Scientist: The target is a NifU family protein from Chloroflexota, possibly a single domain of it: MDAAIDMVLDTVRTLTRDNDGVVIEPLDFEDGVLRIKYYEGENEECPECVMPPDSFREMVERMCSVQAPHVASVVLVPAR

The starting binder is an antibody Fv, numbered sequentially along each chain: VH: DVQLQESGPSLVKPSQTLSLTCSVTGDSSSSNFLSWIRKFPGNRLEYMGYVFTKYYSSYNPSLKSRISITRDTSKNQYYLDLNSVTTEDTATYYCANEDFDYWGQGTLVTVSA VL: DIVLTQSPATLSVTPGNSVSLSCRASQSVLNYLHWYQQKSHESPRLLIKAASTLESGIPSRFSGSGSGTDFTLSINSVETEDFGMYFCQQQTGDLVTFGGGTKLEIK

In silico complex, binder last:
Amino acid sequence: MDAAIDMVLDTVRTLTRDNDGVVIEPLDFEDGVLRIKYYEGENEECPECVMPPDSFREMVERMCSVQAPHVASVVLVPAR
Amino acid sequence: DVQLQESGPSLVKPSQTLSLTCSVTGDSSSSNFLSWIRKFPGNRLEYMGYVFTKYYSSYNPSLKSRISITRDTSKNQYYLDLNSVTTEDTATYYCANEDFDYWGQGTLVTVSA
Amino acid sequence: DIVLTQSPATLSVTPGNSVSLSCRASQSVLNYLHWYQQKSHESPRLLIKAASTLESGIPSRFSGSGSGTDFTLSINSVETEDFGMYFCQQQTGDLVTFGGGTKLEIK
């Protein structure tokens, strides 16, 4: 991925590691669409603290609007 | 347009918990990010941390053991709690949105015995 | 973490003259360097986004340049309303940091 997208993803990885353990893998970026493989998080001490996928997608899109504005939208691809 | 307003005590004693509220009004009141920043005497700014919705928070490592930033969406309010304060925590405290283009007016908190 | 070093700490200028303020990052922040003005008894005000993009409502005498580690805020023909503190700020990781500030004062 380009440097701007990589910086956003690095920020996201730090946040997920420190909060609910969501794991992401970038898949591709085409026509302004960033596709990310998404592994659900968990938090045994606070199950309700795990961010729902749509909120997670929205968070990543908001970060892109500031730090990688050429990303028009984010699509999460659930992992099995 | 968004308006932010800090509120809380102006004087706190050492070892106590400093607790502040940021009230958010306006069309962007559903904003997902809210940050706290403080300005020390001598004009140094320190980013304290943020909360994203009710799920994620991120804190300045220097404050990590003492700080909590939380959100109450039913009241559209955000809270800063800073434990075990010392006189070095005397500062003007600001809340700001994710883009830092809207800031509250700031509230001066003095920590003194 | 990324340290932002602003220089000079204080800059004295006669109104009408032009100035440049420096911000250096300890590692590359690409172009995600922002500039703020703070006057006495006011909240910080965003001037420049992403190194060079002038925020709406900010006078055109303000401009920003640079990328990577070296950034400059320029003020052409300083006006009396421009005196105050200027801060750079970066947002490339999970932690936002501010520079130490430059005080712009009347000579």

Where does it sit?

Colleague: Every structure and binding effect here is a computer prediction, with nothing measured. The heavy-chain loops lie against the target's Leu15 to Asp20, its Cys49 to Pro52 stretch and the helix bearing Met59 and Arg62. The light-chain loops reach the target's Met7, Thr14 and Gln67.

Scientist: Take heavy-chain Tyr56Asn/Glu98Asp. Tyr56, in CDR-H2, lies against the target's Leu15, Thr16, Asn19, Met51 and Met59 and hydrogen-bonds to Asp20. Glu98, in CDR-H3, forms a salt bridge with the target's Arg62. If we swap these in, does the binder hold on any differently?

Colleague: Yes, it is predicted to lose hold, and no reliable pose emerges. Asparagine probably cannot cover what the ring does, and the shorter aspartate may fall short of the arginine. Either could be responsible. The starting design remains the parent, the best so far.

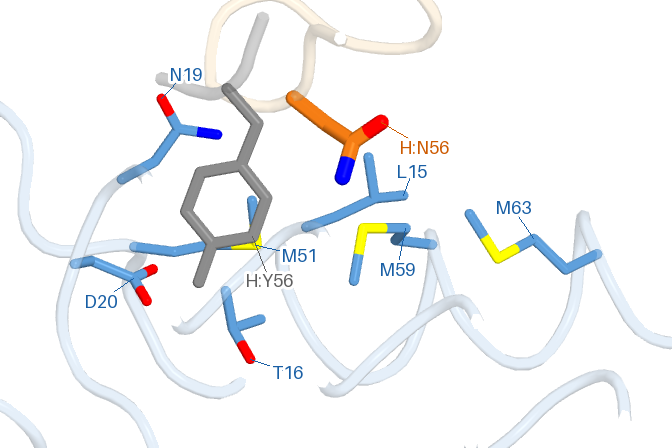
Heavy-chain Tyr56Asn near the target's Leu15, Asp20 and Met59, with the old side chain gray, the new one orange and target residues blue. Each close-up shows one of several predicted models, with close polar atoms joined by dashes; only those that persist from model to model count as bonds in the text.

Scientist: Light-chain Tyr32, in CDR-L1, rests on the target's Ala4, Met7 and Gln67 and hydrogen-bonds to the Gln67 backbone. Suppose someone swaps in Tyr32Arg. Is that an upgrade?

Colleague: No, a predicted downgrade, so the parent stays. The pose is too uncertain to read, but a positive charge plausibly sits badly beside alanine and methionine.

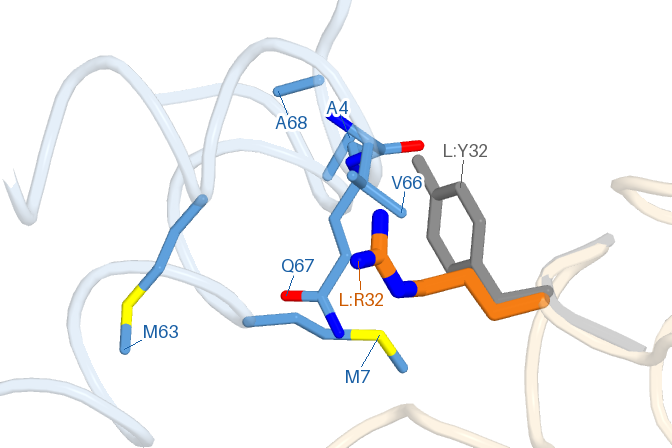
Light-chain Tyr32Arg, overlaid on the parent's pose, near the target's Ala4, Met7 and Gln67.

Scientist: Light-chain Thr92, in CDR-L3, also touches the target's Met7. Would you expect Thr92Tyr to loosen the hold?

Colleague: Yes, the modelled hold loosens, and the candidate is dropped. It has no dependable placement; a ring may simply be too large where threonine fits.

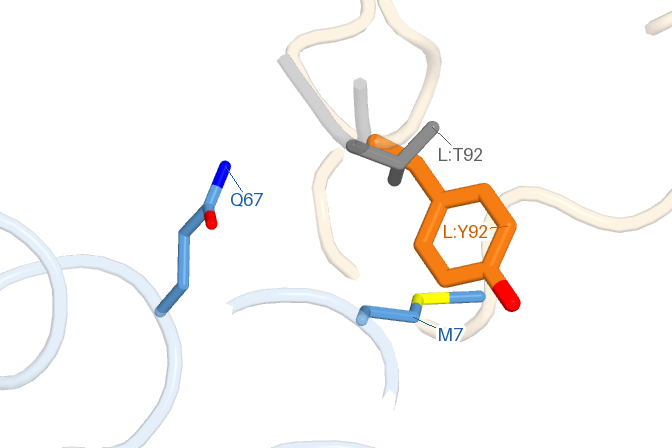
Light-chain Thr92Tyr, overlaid on the parent's pose, near the target's Met7 and Gln67.

Scientist: Further along that loop, light-chain Asp94 touches the target's Thr14, and Leu95 has no consistent contact. Does Asp94Thr/Leu95Pro strengthen binding?

Colleague: No, predicted binding stays roughly where it is, and so does the parent. Thr94 only grazes the target's Thr11, and Pro95 makes no lasting contact. Heavy-chain Lys64 gains a salt bridge to the target's Asp18, but heavy-chain Phe33 leaves the target's Met63, so gains and losses may cancel.

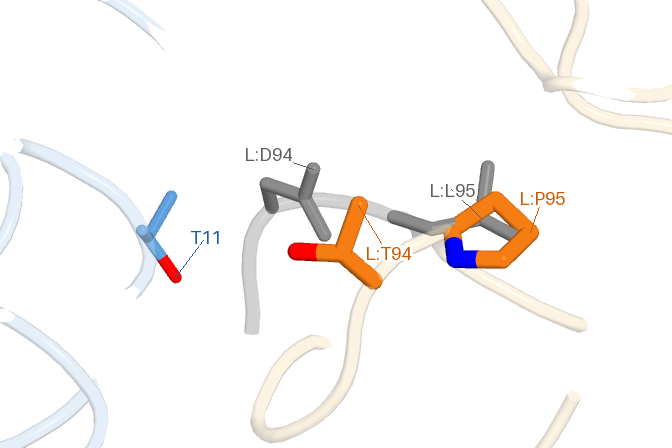
Light-chain Asp94Thr/Leu95Pro near the target's Thr11, with the parent overlaid on the new pose.

Scientist: Heavy-chain Phe33, in CDR-H1, lies on the target's Met59 and Met63, and light-chain Leu30 on its Ala3 and Met7. Is it true that Phe33Trp/Leu30Val would leave binding unaffected?

Colleague: Yes, essentially unaffected in the prediction, so neither is kept. Trp33 retains only Met63, and the shorter Val30 loses steady contact. That suggests Leu30's contribution is modest.

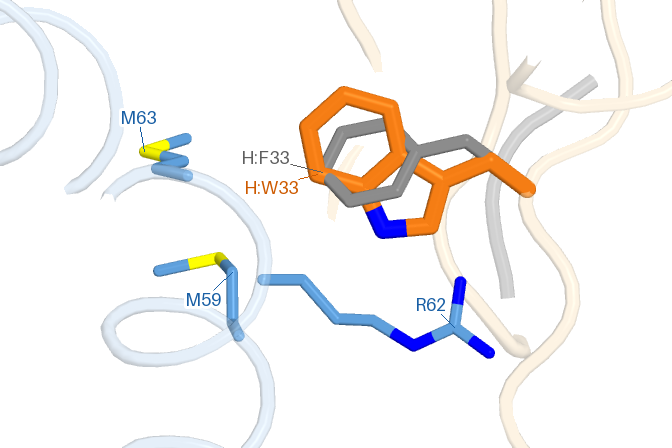
Heavy-chain Phe33Trp near the target's Met59, Arg62 and Met63.

Scientist: With light-chain Leu30Asp/Tyr32Lys, replacing the pair that covers the target's Ala3, Ala4 and Met7, would the binder hold more firmly?

Colleague: No, less firmly by prediction, with no trustworthy pose. The parent stands. Two charges now face a largely nonpolar patch, which probably makes burial costly, as with arginine at light-chain 32.

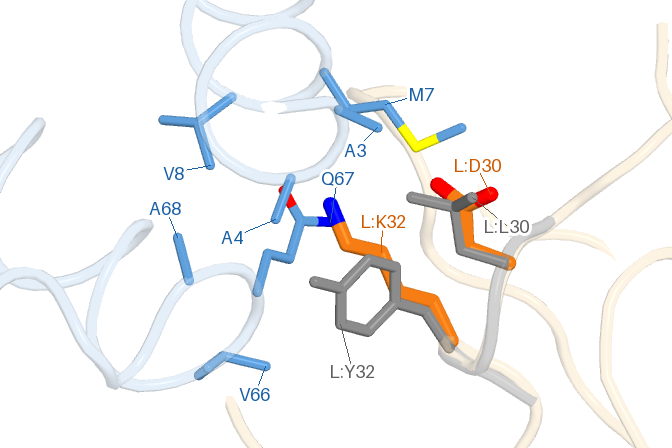
Light-chain Leu30Asp/Tyr32Lys, overlaid on the parent's pose, near the target's Ala3, Ala4, Met7 and Gln67.

Scientist: Heavy-chain Asn32 hydrogen-bonds to the target's Glu58, and heavy-chain Ser57 makes a backbone hydrogen bond with its Asn19. Does swapping in Asn32Ser/Ser57Leu alter the hold?

Colleague: Yes, the computed hold weakens, and we keep the parent. With no clear pose and both mutations made together, the cause stays open. A backbone bond does not in itself require serine.

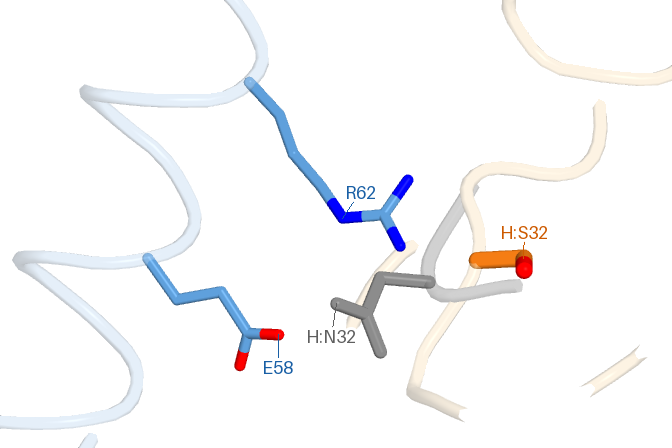
Heavy-chain Asn32Ser, overlaid on the parent's pose, near the target's Glu58 and Arg62.

Scientist: Back to light-chain Leu30 and Tyr32, over the target's Met7. Would Leu30Met/Tyr32Gln be an upgrade?

Colleague: No, the prediction is more of a wash, leaving the parent in place. Met30 keeps Met7, Gln32 just brushes the target's Val66, and light-chain Thr92 comes off Met7. So the ring can go, at least alongside Met30, which hints that charge is the trouble with arginine and lysine.

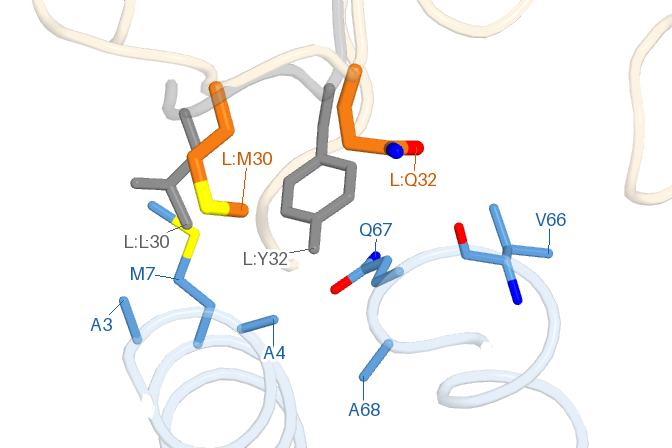
Light-chain Leu30Met/Tyr32Gln near the target's Met7, Val66 and Gln67.

Scientist: Heavy-chain Phe52 sits against the target's Met51 and Met59, and light-chain Asp94 against its Thr14. Would you expect Phe52Tyr/Asp94Tyr to loosen things?

Colleague: No, the predicted hold tightens, and this becomes the parent. Tyr52 keeps both methionines, while Tyr94 reaches the target's Leu15 and Met63. Light-chain Thr92 gains a backbone hydrogen bond with the target's Thr11, though heavy-chain Phe33 leaves Met63. A new ring on nonpolar surface is an appealing explanation, but neither mutation is tested alone.

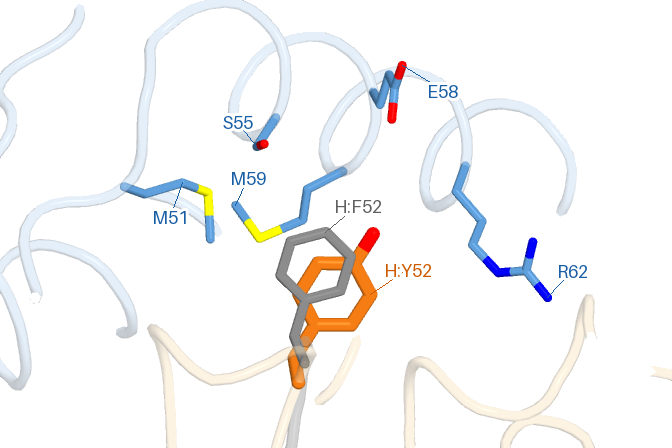
Heavy-chain Phe52Tyr near the target's Met51, Met59 and Arg62.

Scientist: Light-chain Gln91 has a backbone hydrogen bond with the target's Gln67. Does Gln91His strengthen binding?

Colleague: No, modelled binding hardly moves, and the parent is unchanged. His91 keeps that bond, as a backbone interaction allows. Heavy-chain Asn32 picks up the target's Arg62, while light-chain Thr92 loses its bond to the target's Thr11.

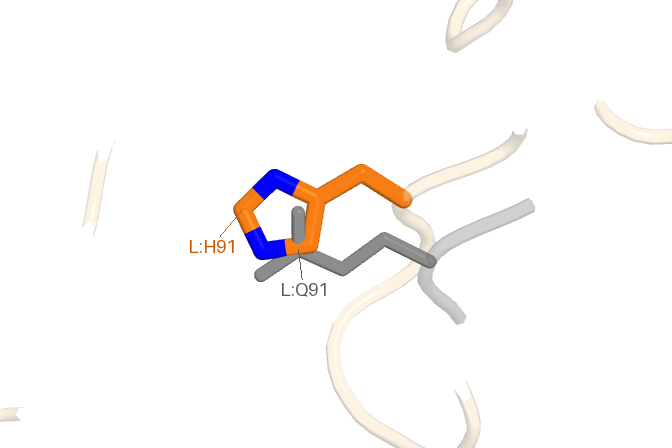
Light-chain Gln91His, with no target residue near enough to draw.

Scientist: In the current parent, heavy-chain Asn32 has no persistent target contact. Is it true that Asn32Gly would leave binding unaffected?

Colleague: Yes, the prediction is essentially the same, so the parent stays. Gly32 skims the target's Arg62, and small shifts elsewhere include heavy-chain Phe33 regaining the target's Met63. The asparagine side chain seems dispensable here.

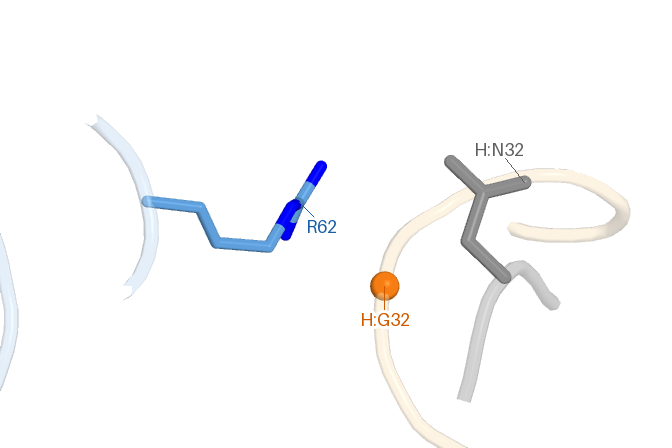
Heavy-chain Asn32Gly near the target's Arg62.

Scientist: Now pair heavy-chain Asn32Gly with light-chain Leu95Lys, where the leucine lightly touches the target's Thr11 and Thr14. Would that hold more firmly?

Colleague: Yes, more firmly in the model, and both mutations enter the parent. Lys95 has no steady contact. Heavy-chain Phe33, Tyr52 and Tyr56 gain the target's Met63, Arg62 and Phe56, respectively, while light-chain Leu30 and Tyr94 lose its Met7 and Leu15. Since Gly32 alone is neutral, the lysine seems to matter, alone or in combination. The contacts don't show why, though a positive charge might suit this acidic target from a distance.

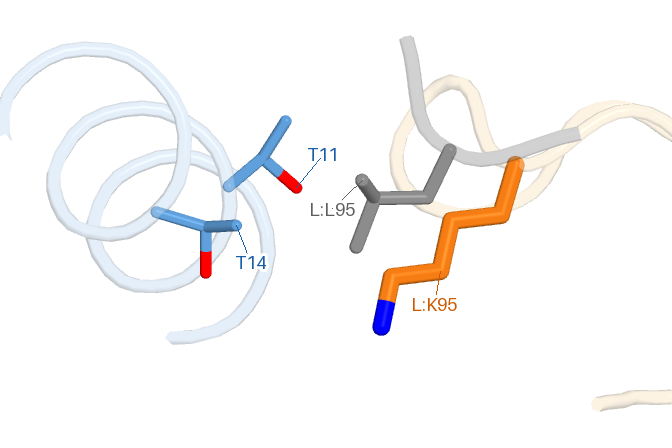
Light-chain Leu95Lys near the target's Thr11 and Thr14.

Scientist: On this parent, light-chain Gln91 still has its backbone bond with the target's Gln67. If we swap in Gln91His here, is the hold any different?

Colleague: Yes, it is predicted to hold on better, making this the new parent. The bond persists and heavy-chain Tyr52 lets go of the target's Arg62, which doesn't explain the gain. The same mutation is neutral on the previous parent, so its effect apparently depends on the background.

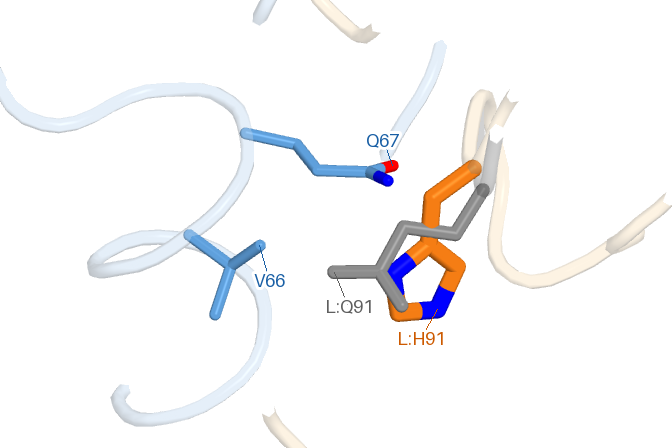
Light-chain Gln91His near the target's Val66 and Gln67.

Scientist: Heavy-chain Tyr55 spans the target's Cys49, Val50, Met51 and Pro52, and heavy-chain Ser57 has its backbone bond with the target's Asn19. Would Tyr55Leu/Ser57Gly be an upgrade?

Colleague: No, a large predicted downgrade, and it is discarded. Gly57 keeps the bond, but Leu55 reaches only Cys49, and heavy-chain Tyr56 loses the target's Phe56. Leucine probably lacks the broad, flat face needed to cover that stretch, though glycine's flexibility could contribute.

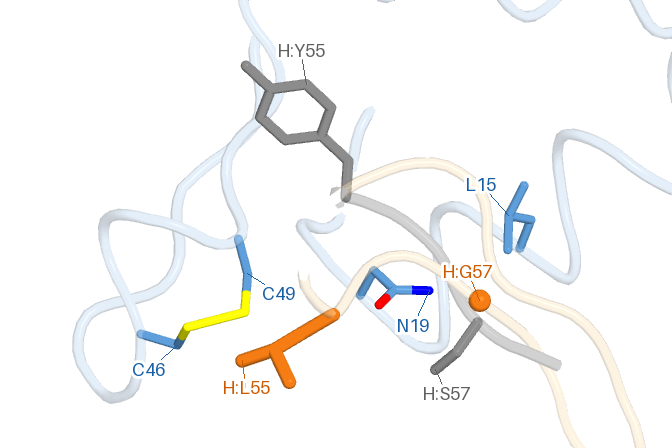
Heavy-chain Tyr55Leu/Ser57Gly near the target's Leu15, Asn19 and Cys49, with the parent overlaid on the new pose.

Scientist: What about heavy-chain Tyr55Gly with light-chain Lys95Tyr? That replaces the same ring and a lysine without steady contact. Would you expect the hold to loosen?

Colleague: Yes, it loosens greatly in the prediction, so the parent stays. Gly55 merely grazes the target's Asn19, and Tyr95 finds no stable partner. The pose shifts, costing light-chain Gly93 its backbone bonds with the target's Thr11 and Gln67, and light-chain Tyr94 its contact with the target's Met63. The missing ring may have been an anchor, but losing the lysine could matter too.

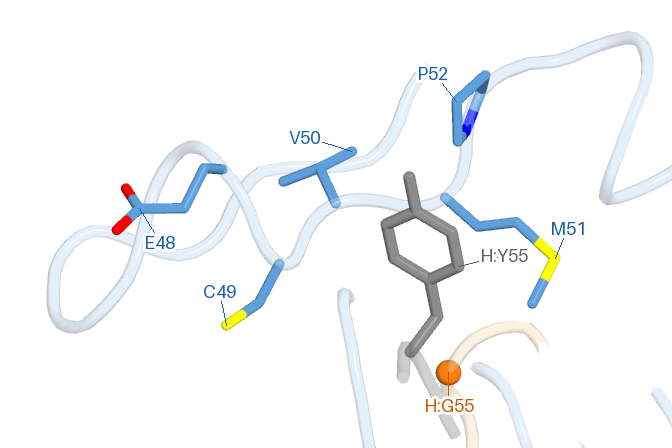
Heavy-chain Tyr55Gly near the target's Cys49, Val50, Met51 and Pro52.

Scientist: Heavy-chain Tyr55Lys/Asp99Asn changes that ring along with a CDR-H3 aspartate that brushes the target's Val66. Does it strengthen binding?

Colleague: No, computed binding gets weaker, and the parent is retained. Asn99 brushes Val66 as before. Lys55 touches the target's Cys49 and hydrogen-bonds to the backbone of its Glu48, which may partly offset losing Val50, Met51 and Pro52.

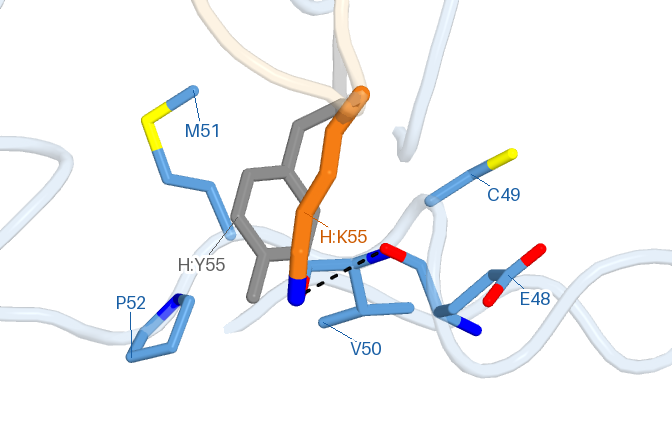
Heavy-chain Tyr55Lys near the target's Glu48, Cys49, Met51 and Pro52.

Scientist: Heavy-chain Ser57 has that backbone bond with the target's Asn19, and light-chain Tyr94 now rests on the target's Met63 and Gln67. Is it true that Ser57Gln/Tyr94Ser would leave binding unaffected?

Colleague: No, predicted binding drops sharply, and neither is kept. Gln57 preserves the bond. Ser94 makes a backbone bond with the target's Thr11 but gives up the ring's packing, and heavy-chain Tyr52's new contacts with the target's Arg62 and Met59 backbone don't compensate. The lost ring is the likelier cause, though it isn't isolated.

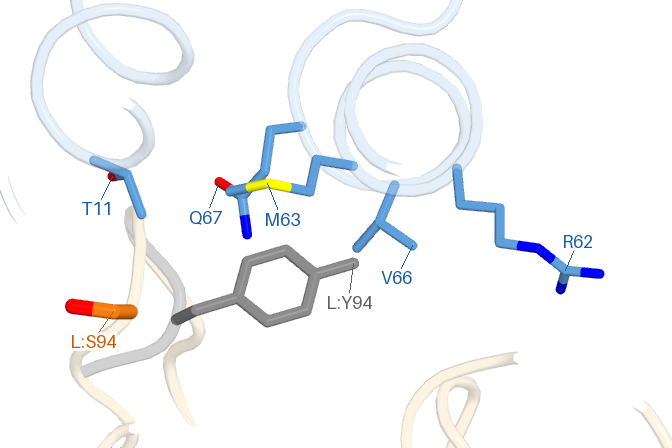
Light-chain Tyr94Ser near the target's Thr11, Met63 and Gln67.

Scientist: Which design comes out best overall?

Colleague: The one carrying heavy-chain Asn32Gly/Phe52Tyr and light-chain Gln91His/Asp94Tyr/Leu95Lys: VH: DVQLQESGPSLVKPSQTLSLTCSVTGDSSSSGFLSWIRKFPGNRLEYMGYVYTKYYSSYNPSLKSRISITRDTSKNQYYLDLNSVTTEDTATYYCANEDFDYWGQGTLVTVSA VL: DIVLTQSPATLSVTPGNSVSLSCRASQSVLNYLHWYQQKSHESPRLLIKAASTLESGIPSRFSGSGSGTDFTLSINSVETEDFGMYFCQQHTGYKVTFGGGTKLEIK

It is predicted to bind far better than the start, with moderate confidence in the modelled interface.

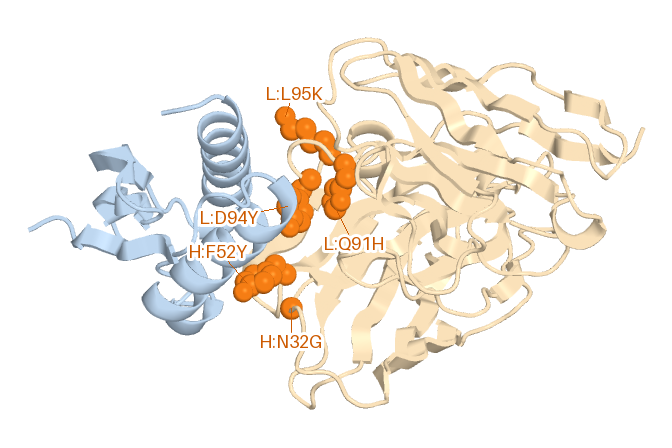
The final complex, with the target pale blue, the binder pale orange and side chains that differ from the start as orange spheres.

Scientist: So what does this target want from a binder?

Colleague: The predictions favor aromatic rings over its methionine-rich surface. Heavy-chain Tyr55 covers the target's Cys49 to Pro52, Tyr52 its Met51 and Met59, and Tyr50 its Leu15. Heavy-chain Tyr56 spans Leu15, Met51 and Met59 while hydrogen-bonding to Asp20. Heavy-chain Phe33 and light-chain Tyr94 share the target's Met63.

Polar contacts surround the rings: heavy-chain Glu98 pairs with the target's Arg62, and backbone bonds link heavy-chain Ser57 to its Asn19 and light-chain His91 and Gly93 to its Gln67. Light-chain His91 and Lys95 are favored alongside heavy-chain Gly32, for reasons the contacts leave unclear.

The predictions argue against positive charge at light-chain 32 and a bulky ring at light-chain 92. They also discourage giving up the tyrosines at heavy-chain 55 and 56 or light-chain 94, or shortening heavy-chain Glu98, though that evidence comes from paired mutations.